# Fitting a helical minibinder to a lipocalin-like domain

The surface covered by this binder is a patch of β-strands and an adjoining loop on a lipocalin-like domain-containing protein from Sphingobacterium. A 71-residue minibinder lies across it, using mainly its second and third helices.

Target: MKRFFFLPLLITIISCGTSANGPKKPKIEGNWRWIKSTGGYAGRTTTPESTNKELHLQITKDSIFSYENGELQSARPYHLQLGKAIESQKMEWLIESGVHKTSIYRRDSVLIMNQQCYDCFSQTYVKMKE

Starting binder: MTKKERIKELKKLVRQYKLSPEAREQFEFLVRLIENKETSSELLRSFIKFLRRKYGDLEEIYDIIKKIIDQ

Computed backbone of the complex, before any changes:
């Protein structure tokens, strides 16, 4: 009686077909109303209600305009670049504007922006109607 | 004066003023937006208010931008 050896089933079927090029580039053009910011050393959350401020962004294909209570506070060029995010260490889409980098994630009408520094802020926006 | 002629005058004034590096970058960015027709009257008025608040009274520059708005 000889042994049967029919166990070549340790084929590591690691499907490496996932996301060879990272996440899809989000569509961020439009007007965005600020919902909340979370972060800083203490991990605080601020909102329009807690600060009595209304913030919004106007994002064009190459520029970002930031408003506080209807007054322009910042106007800068930007571009999108796929890069490694500081905290996640994963490839994420980044807004790059001068030396500032912000990772972005969009789901439906919600845009999340994470500043790429330690103890910085995560900001949540919702898409505004035209 | 045409809109193109006013833009040319605006560029000349921005070059002639002694601006800090940060201010120059901001004014040159605004000029580029105007040249590329990436502005509205509302945006330009907001931009003047922002620039005046941050960099002070550069009224020759702001007056030309206001004339561009009125065209």
């Amino acid at each position: 009686m000889k042994r049967f050896f029919f166990l070549p089933l340790l084929i590591t079927i690691i499907s490496c077909g996932t996301s060879a090029n990272g996440p899809k580039k989000p569509k961020i053009e439009g007007n965005w109303r600020w919902i909340k910011s979370t972060g800083g050393y203490a991990g605080r959350t601020t909102t329009p209600e807690s600060t009595n401020k209304e913030l919004h962004l106007q994002i064009t294909k190459d520029s970002i305009f930031s408003y506080e209570n209807g007054e322009l506070q910042s106007a800068r060029p930007y571009h999108l670049q796929l890069g490694k995010a500081i905290e996640s260490q994963k490839m994420e889409w980044l807004i790059e504007s001068g030396v500032h980098k912000t990772s972005i994630y969009r789901r439906d009408s919600v845009l999340i922006m994470n500043q790429q520094c330690y103890d910085c802020f995560s900001q949540t926006y919702v898409k505004m109607k035209e | 004066m045409t809109k193109k002629e006013r833009i040319k005058e605006l560029k000349k004034l921005v070059r002639q003023y002694k601006l800090s590096p940060e201010a120059r970058e901001q004014f040159e960015f605004l000029v580029r937006l105007i040249e590329n027709k990436e502005t509205s009257s509302e945006l330009l008025r907001s931009f003047i208010k922002f620039l005046r608040r941050k960099y002070g009274d550069l009224e020759e520059i702001y007056d030309i931008i206001k004339k561009i708005i009125d065209q």

Every structure and outcome here is computed, and no affinity has been measured. Each mutant is made from the working design, the best so far, and compared with it. Substitutions always refer to the binder.

At the start, binder F29, L33, L43, F47 and F50 form a hydrophobic face over target F65, L72, A75 and their neighbours. Binder Q26 hydrogen-bonds to the backbone of target A75, while binder K49 and R53 pair with target E71.

## The hydrophobic face of helices 2 and 3

Relative to the starting design, F29->H, E38->R and F50->G are predicted to weaken the association greatly. F29 covered target A75, R76 and P77, and F50 covered target L72 and Q73. The mutant cannot be placed reliably. Losing both phenyl rings may outweigh any relief from reversing E38, a loop residue near the like-charged target D62.

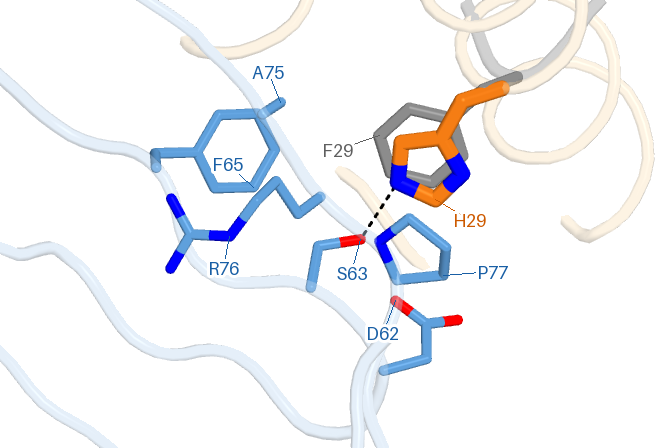
F29->H near target A75, R76 and P77, with the old side chain gray, the new one orange and target residues blue. Here and below, any dashes link polar atoms that lie close in one sampled model; only those that persist from model to model count as bonds in the text.

For L43->F, F47->P and K49->M, the model expects binding to fall steeply. These helix 3 residues met target F65, target L72 and A75, and target E71, respectively. No dependable complex emerges. Proline probably disrupts the helix, and methionine cannot keep the salt bridge.

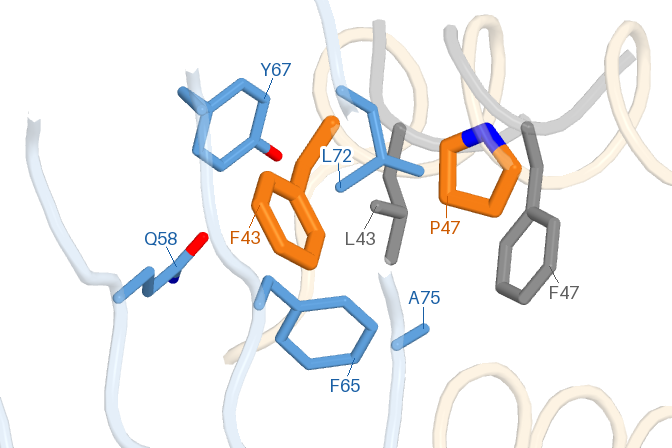
L43->F and F47->P near target F65, L72 and A75.

Against the target, the mutant with S46->I, K49->Y and F50->E is predicted to perform far worse. S46 only grazed target Y67 and L72. The new arrangement is uncertain, but removing a positive charge beside target E71 and putting a negative one against target L72 both look unfavorable.

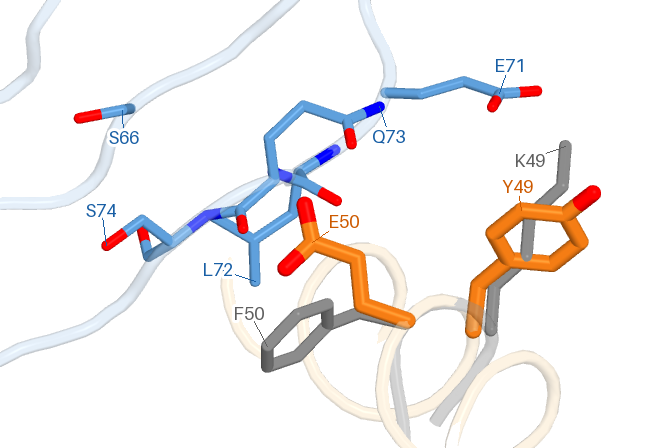
F50->E and K49->Y, laid onto the earlier pose, near target E71, L72 and Q73.

Next come F47->M and L58->Q, a pair that is probably tighter than the working design. M47 keeps the contacts with target L72 and A75, and its flexible chain may let the helices settle: binder F29 now reaches target S63 and F65, and binder S46 meets target L72. Binder E38 also loses its proximity to target D62. Binder position 58 has no lasting contact either way, but its share is untested. Both substitutions are carried forward.

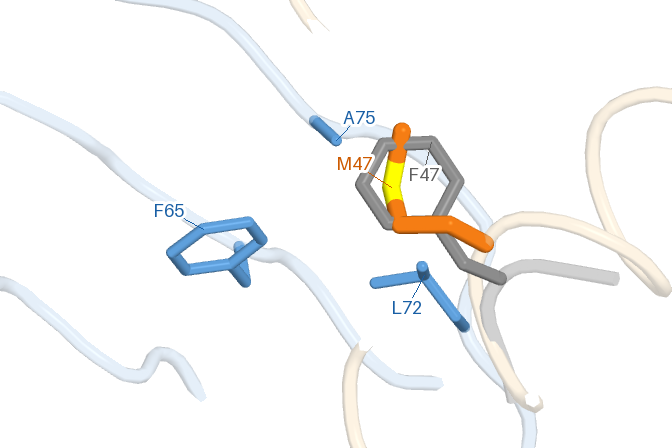
F47->M near target F65, L72 and A75.

With Q26->L, L43->Y and S46->T, the modelled binder holds the target much less firmly, with no trustworthy placement. Leucine cannot make the hydrogen bond from Q26 to the backbone of target A75. Tyrosine may crowd target F65, and threonine adds a branch beside target L72.

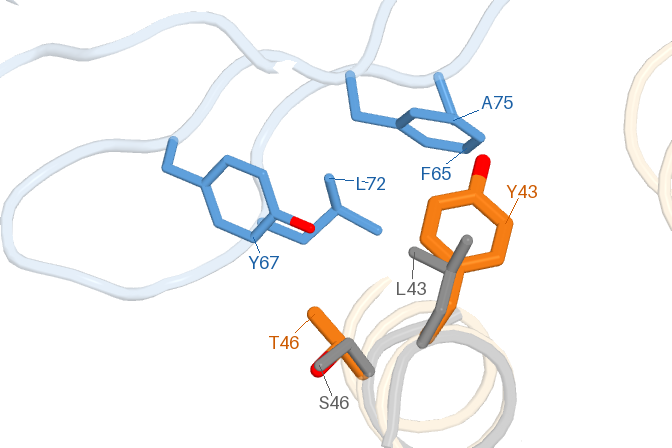
L43->Y and S46->T, laid onto the earlier pose, near target F65, Y67 and L72.

F29->R, L43->A and F50->R are expected to weaken binding sharply. The original residues covered target F65, L72, A75 and more, and without them the model settles on no clear complex. Two charges and a much smaller side chain presumably strip the face of its hydrophobic character.

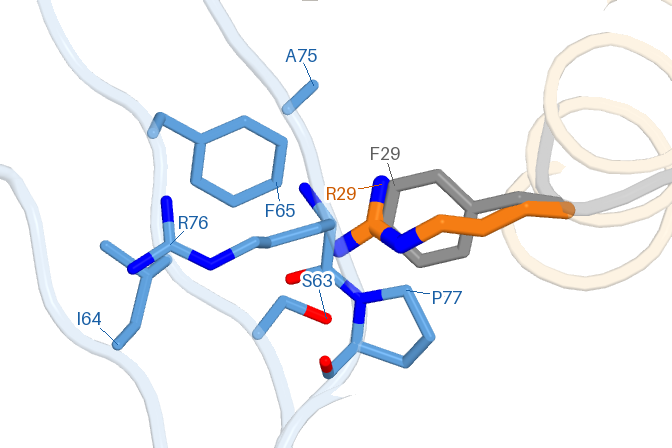
F29->R, laid onto the earlier pose, near target F65, A75 and R76.

## Around target E71, L72 and A75

Relative to the working design, L43->F and R53->D greatly weaken the predicted association, leaving the binder's position unresolved. R53 formed a salt bridge with target E71 and a hydrogen bond to the backbone of target L72. Aspartate would lose both and repel E71, while the larger ring at 43 may fit poorly against target F65.

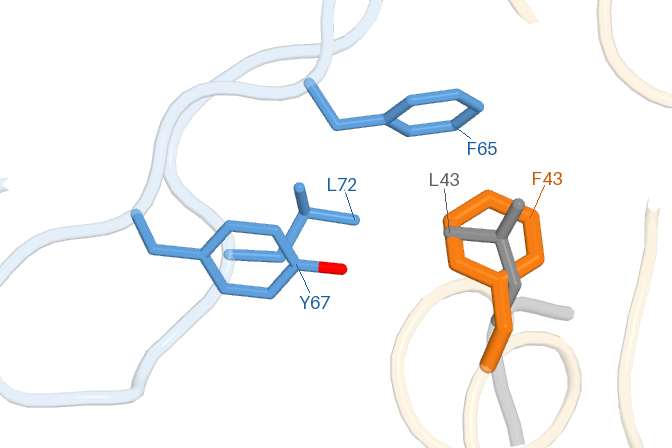
L43->F near target F65, Y67 and L72.

For F29->Y, S46->A and K49->H, the model expects a large drop in binding. The changes look mild: a hydroxyl added near target A75, another removed beside target L72, and the loss of a lysine that now only brushes target E71. With no reliable complex, the contacts cannot identify the cause.

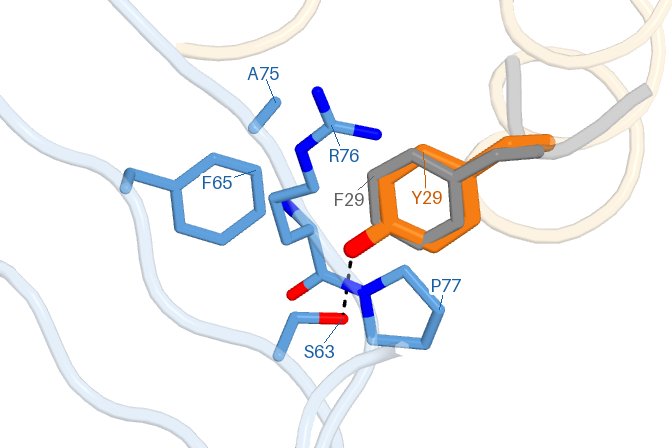
F29->Y near target F65, A75 and P77.

The mutant with F29->M, F50->Q and R53->Y is computed to perform far worse against the target, and its placement is unclear. Methionine stays hydrophobic over target A75, but the other changes remove the ring along target L72 to S74 and the charge facing target E71, which are plausible costs.

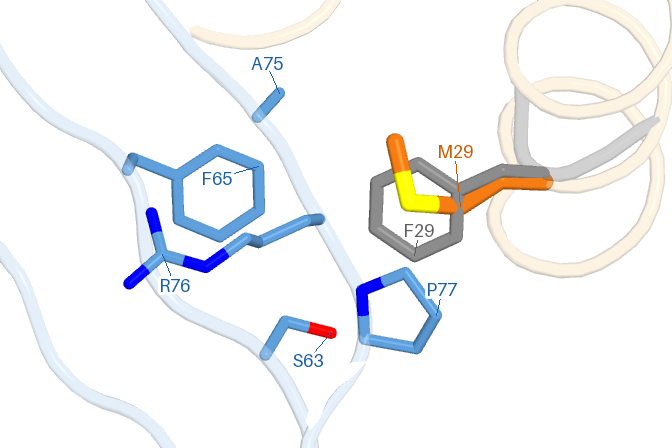
F29->M, laid onto the earlier pose, near target F65, A75 and R76.

Consider F29->I, S46->D and R52->Q, together probably far tighter than the working design. The smaller I29 keeps target F65, A75 and R76 but releases S63 and P77. Binder E25 now meets target P77, and binder R32 forms a salt bridge with target D62, suggesting that helix 2 sits differently. D46 keeps target L72 and adds a hydrogen bond to target Y67, whose hydroxyl suits a carboxylate. Position 52 stays out of steady contact. None is tested alone, and all three are carried forward.

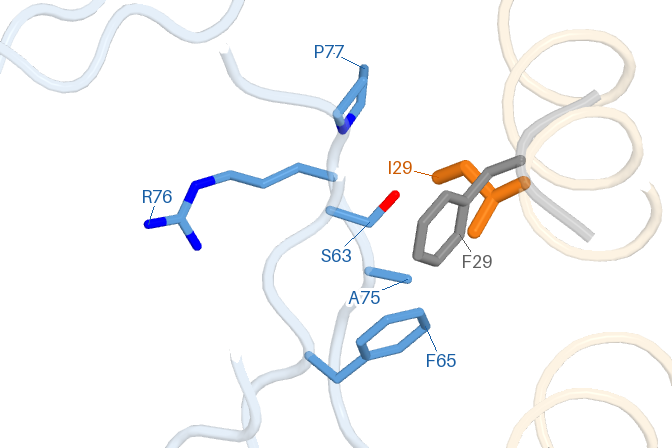
F29->I, with the old binder laid onto the new pose, near target F65, A75 and R76.

## The rim and the patch around target F65

With E28->Q, E42->K and E59->Q, the modelled binder holds the target about as firmly as before. None of these glutamates had a steady contact, and K42 only skims target Y67, so their charge seems to matter little. The working design is unchanged.

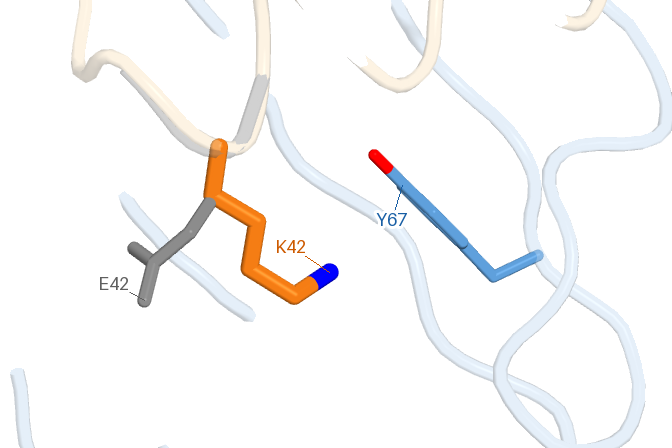
E42->K near target Y67.

I29->H, L33->K and L43->I are expected to weaken binding severely. All three original residues touched target F65, and the mutant has no credible placement. Histidine and lysine likely make poor partners for that ring, and isoleucine changes the shape presented to it.

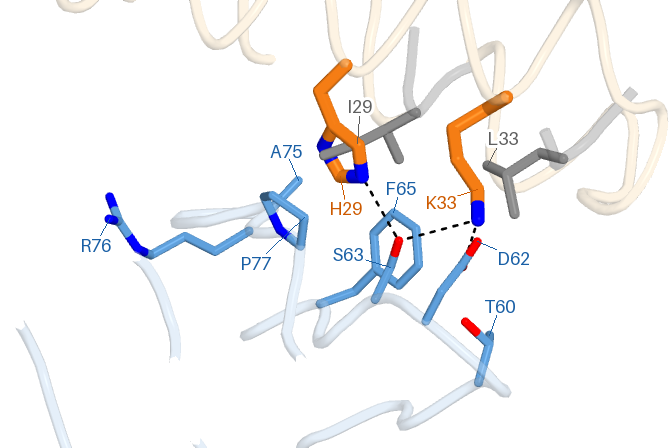
I29->H and L33->K near target F65, A75 and R76.

Relative to the working design, N36->D and L43->Q weaken the predicted association. In the binder's loop, D36 turns a glancing contact with target K61 into a salt bridge. Q43 keeps target Q58 but loses F65, and binder D46 loses its contact with target L72. The new ion pair apparently cannot repay the lost hydrophobic contact.

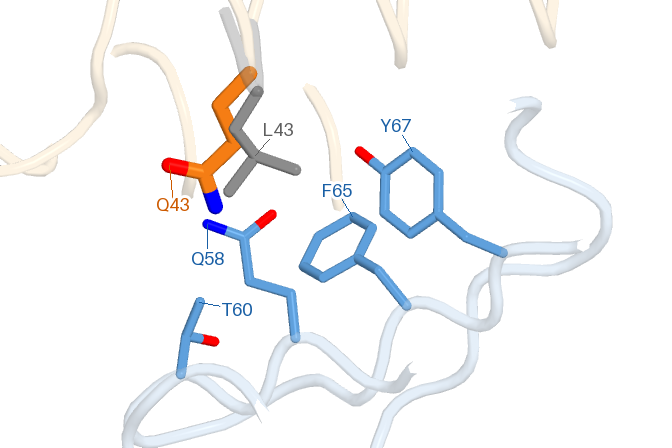
L43->Q near target Q58 and F65.

## The supporting helices and the edges of the site

For I64->L and K67->E, the model expects binding to hold. Both lie in helix 4, with no steady target contact before or after, which fits the unchanged outcome. Neither is kept.

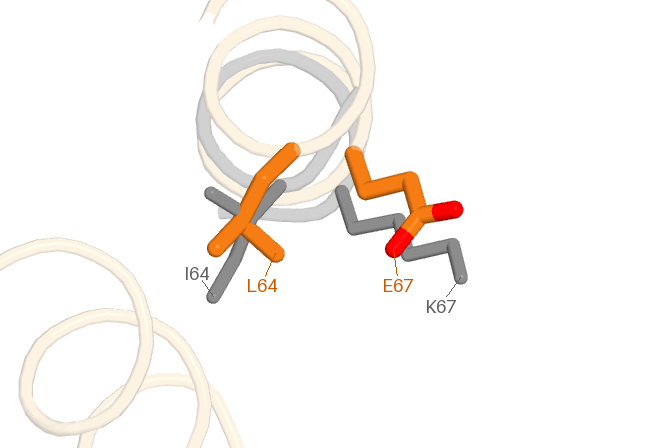
I64->L and K67->E, with no target residue close enough to be drawn.

The mutant with L43->F and R53->H is predicted to perform far worse, and cannot be positioned with confidence. Histidine, shorter and mostly neutral, probably cannot replace arginine at target E71 and L72. Phenylalanine may also be too bulky beside target Q58 and F65, though it is never tested alone.

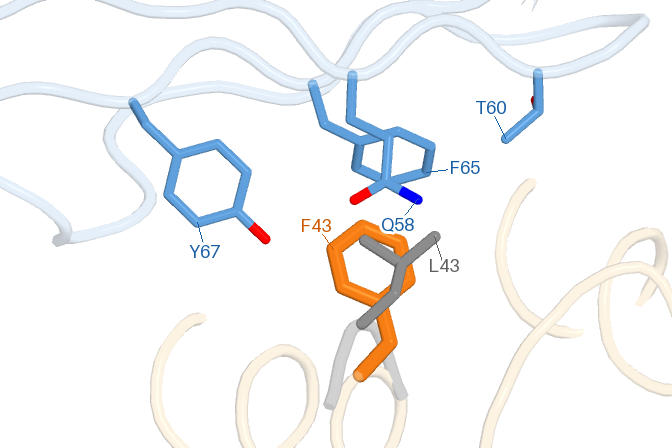
L43->F, laid onto the earlier pose, near target Q58 and F65.

Now take K12->E, S40->P and Y62->F, which are probably tighter than the working design. Binder positions 12 and 62, in helices 1 and 4, have no steady target contact, and P40 merely grazes target Q58. The contacts do not explain the gain, although proline might stiffen the loop before helix 3. All three are carried forward.

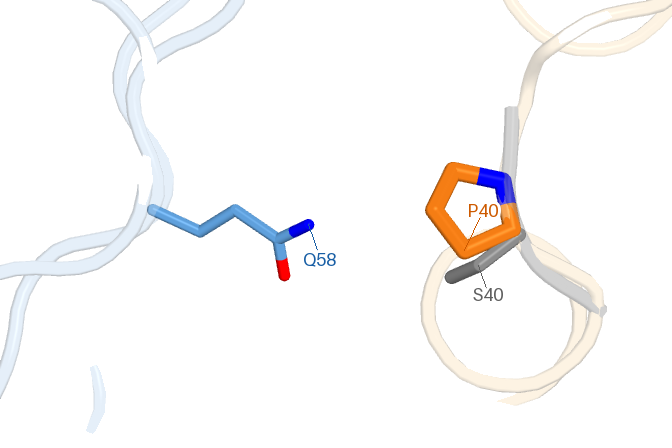
S40->P near target Q58.

With R32->W and F50->Q, the modelled binder holds the target far less firmly and finds no convincing placement. Tryptophan cannot form the salt bridge to target D62, and glutamine offers target L72 to S74 much less nonpolar surface. Either loss could be responsible.

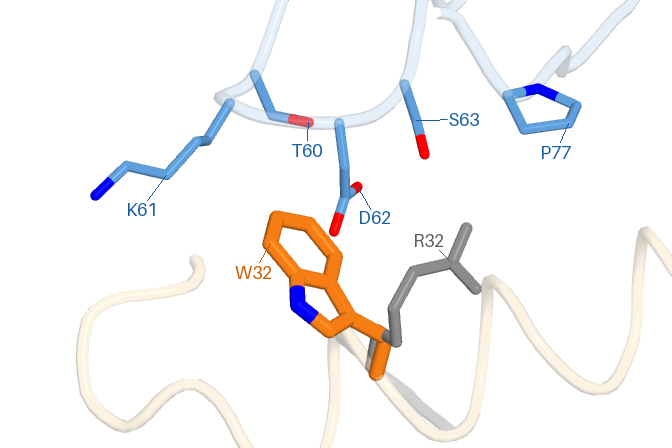
R32->W, laid onto the earlier pose, near target D62.

I29->Y, L43->M and R53->Q are expected to weaken binding greatly. Y29 hydrogen-bonds to target S63 and the backbone of target R76, but leaves F65. M43 keeps its contacts and adds target T60. Q53 loses target E71 and L72, although binder K49 pairs with E71 instead. Binder E25, Q26 and R32 lose contacts with target P77, A75 and D62, so tyrosine may be displacing helix 2.

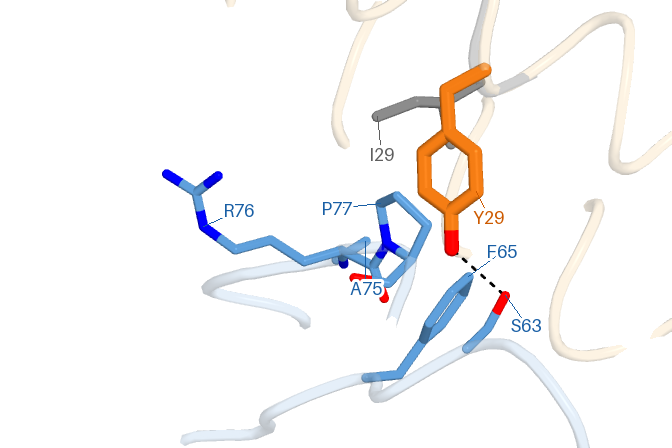
I29->Y, with the old binder laid onto the new pose, near target S63, F65 and R76.

## What this target wants

The best design carries K12->E, F29->I, S40->P, S46->D, F47->M, R52->Q, L58->Q and Y62->F. It is predicted to bind far better than the start, with a confidently modelled interface.

Final binder: MTKKERIKELKELVRQYKLSPEAREQFEILVRLIENKETPSELLRDMIKFLQRKYGDQEEIFDIIKKIIDQ

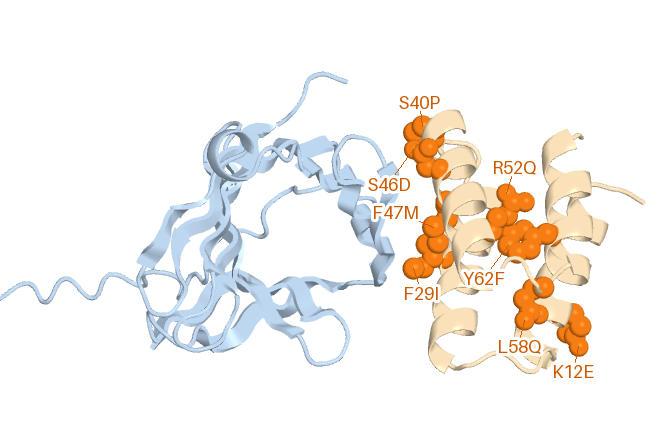
The final complex, with the target pale blue, the binder pale orange and side chains that differ from the start as orange spheres.

The predictions favor a hydrophobic center of moderate bulk: binder I29, L33, L43 and M47 around target F65, with I29 and M47 also covering target A75. Beside it, binder F50 lays a ring along target L72 to S74.

Around that center, they favor matched polar partners: binder R53 for target E71 and the L72 backbone, D46 for target Y67, R32 for target D62, and Q26 for the A75 backbone. Binder E25 completes the edge against target P77.

Every mutant that replaces L43, F50 or R53 is predicted to bind worse, as is every one with a polar or charged residue at 29, though all carry other substitutions too. The predictions therefore argue against those changes, against proline within helix 3, and against trading central hydrophobic contact for extra polar bonds. Positions away from the target appear more tolerant, and are the safer places to vary charge.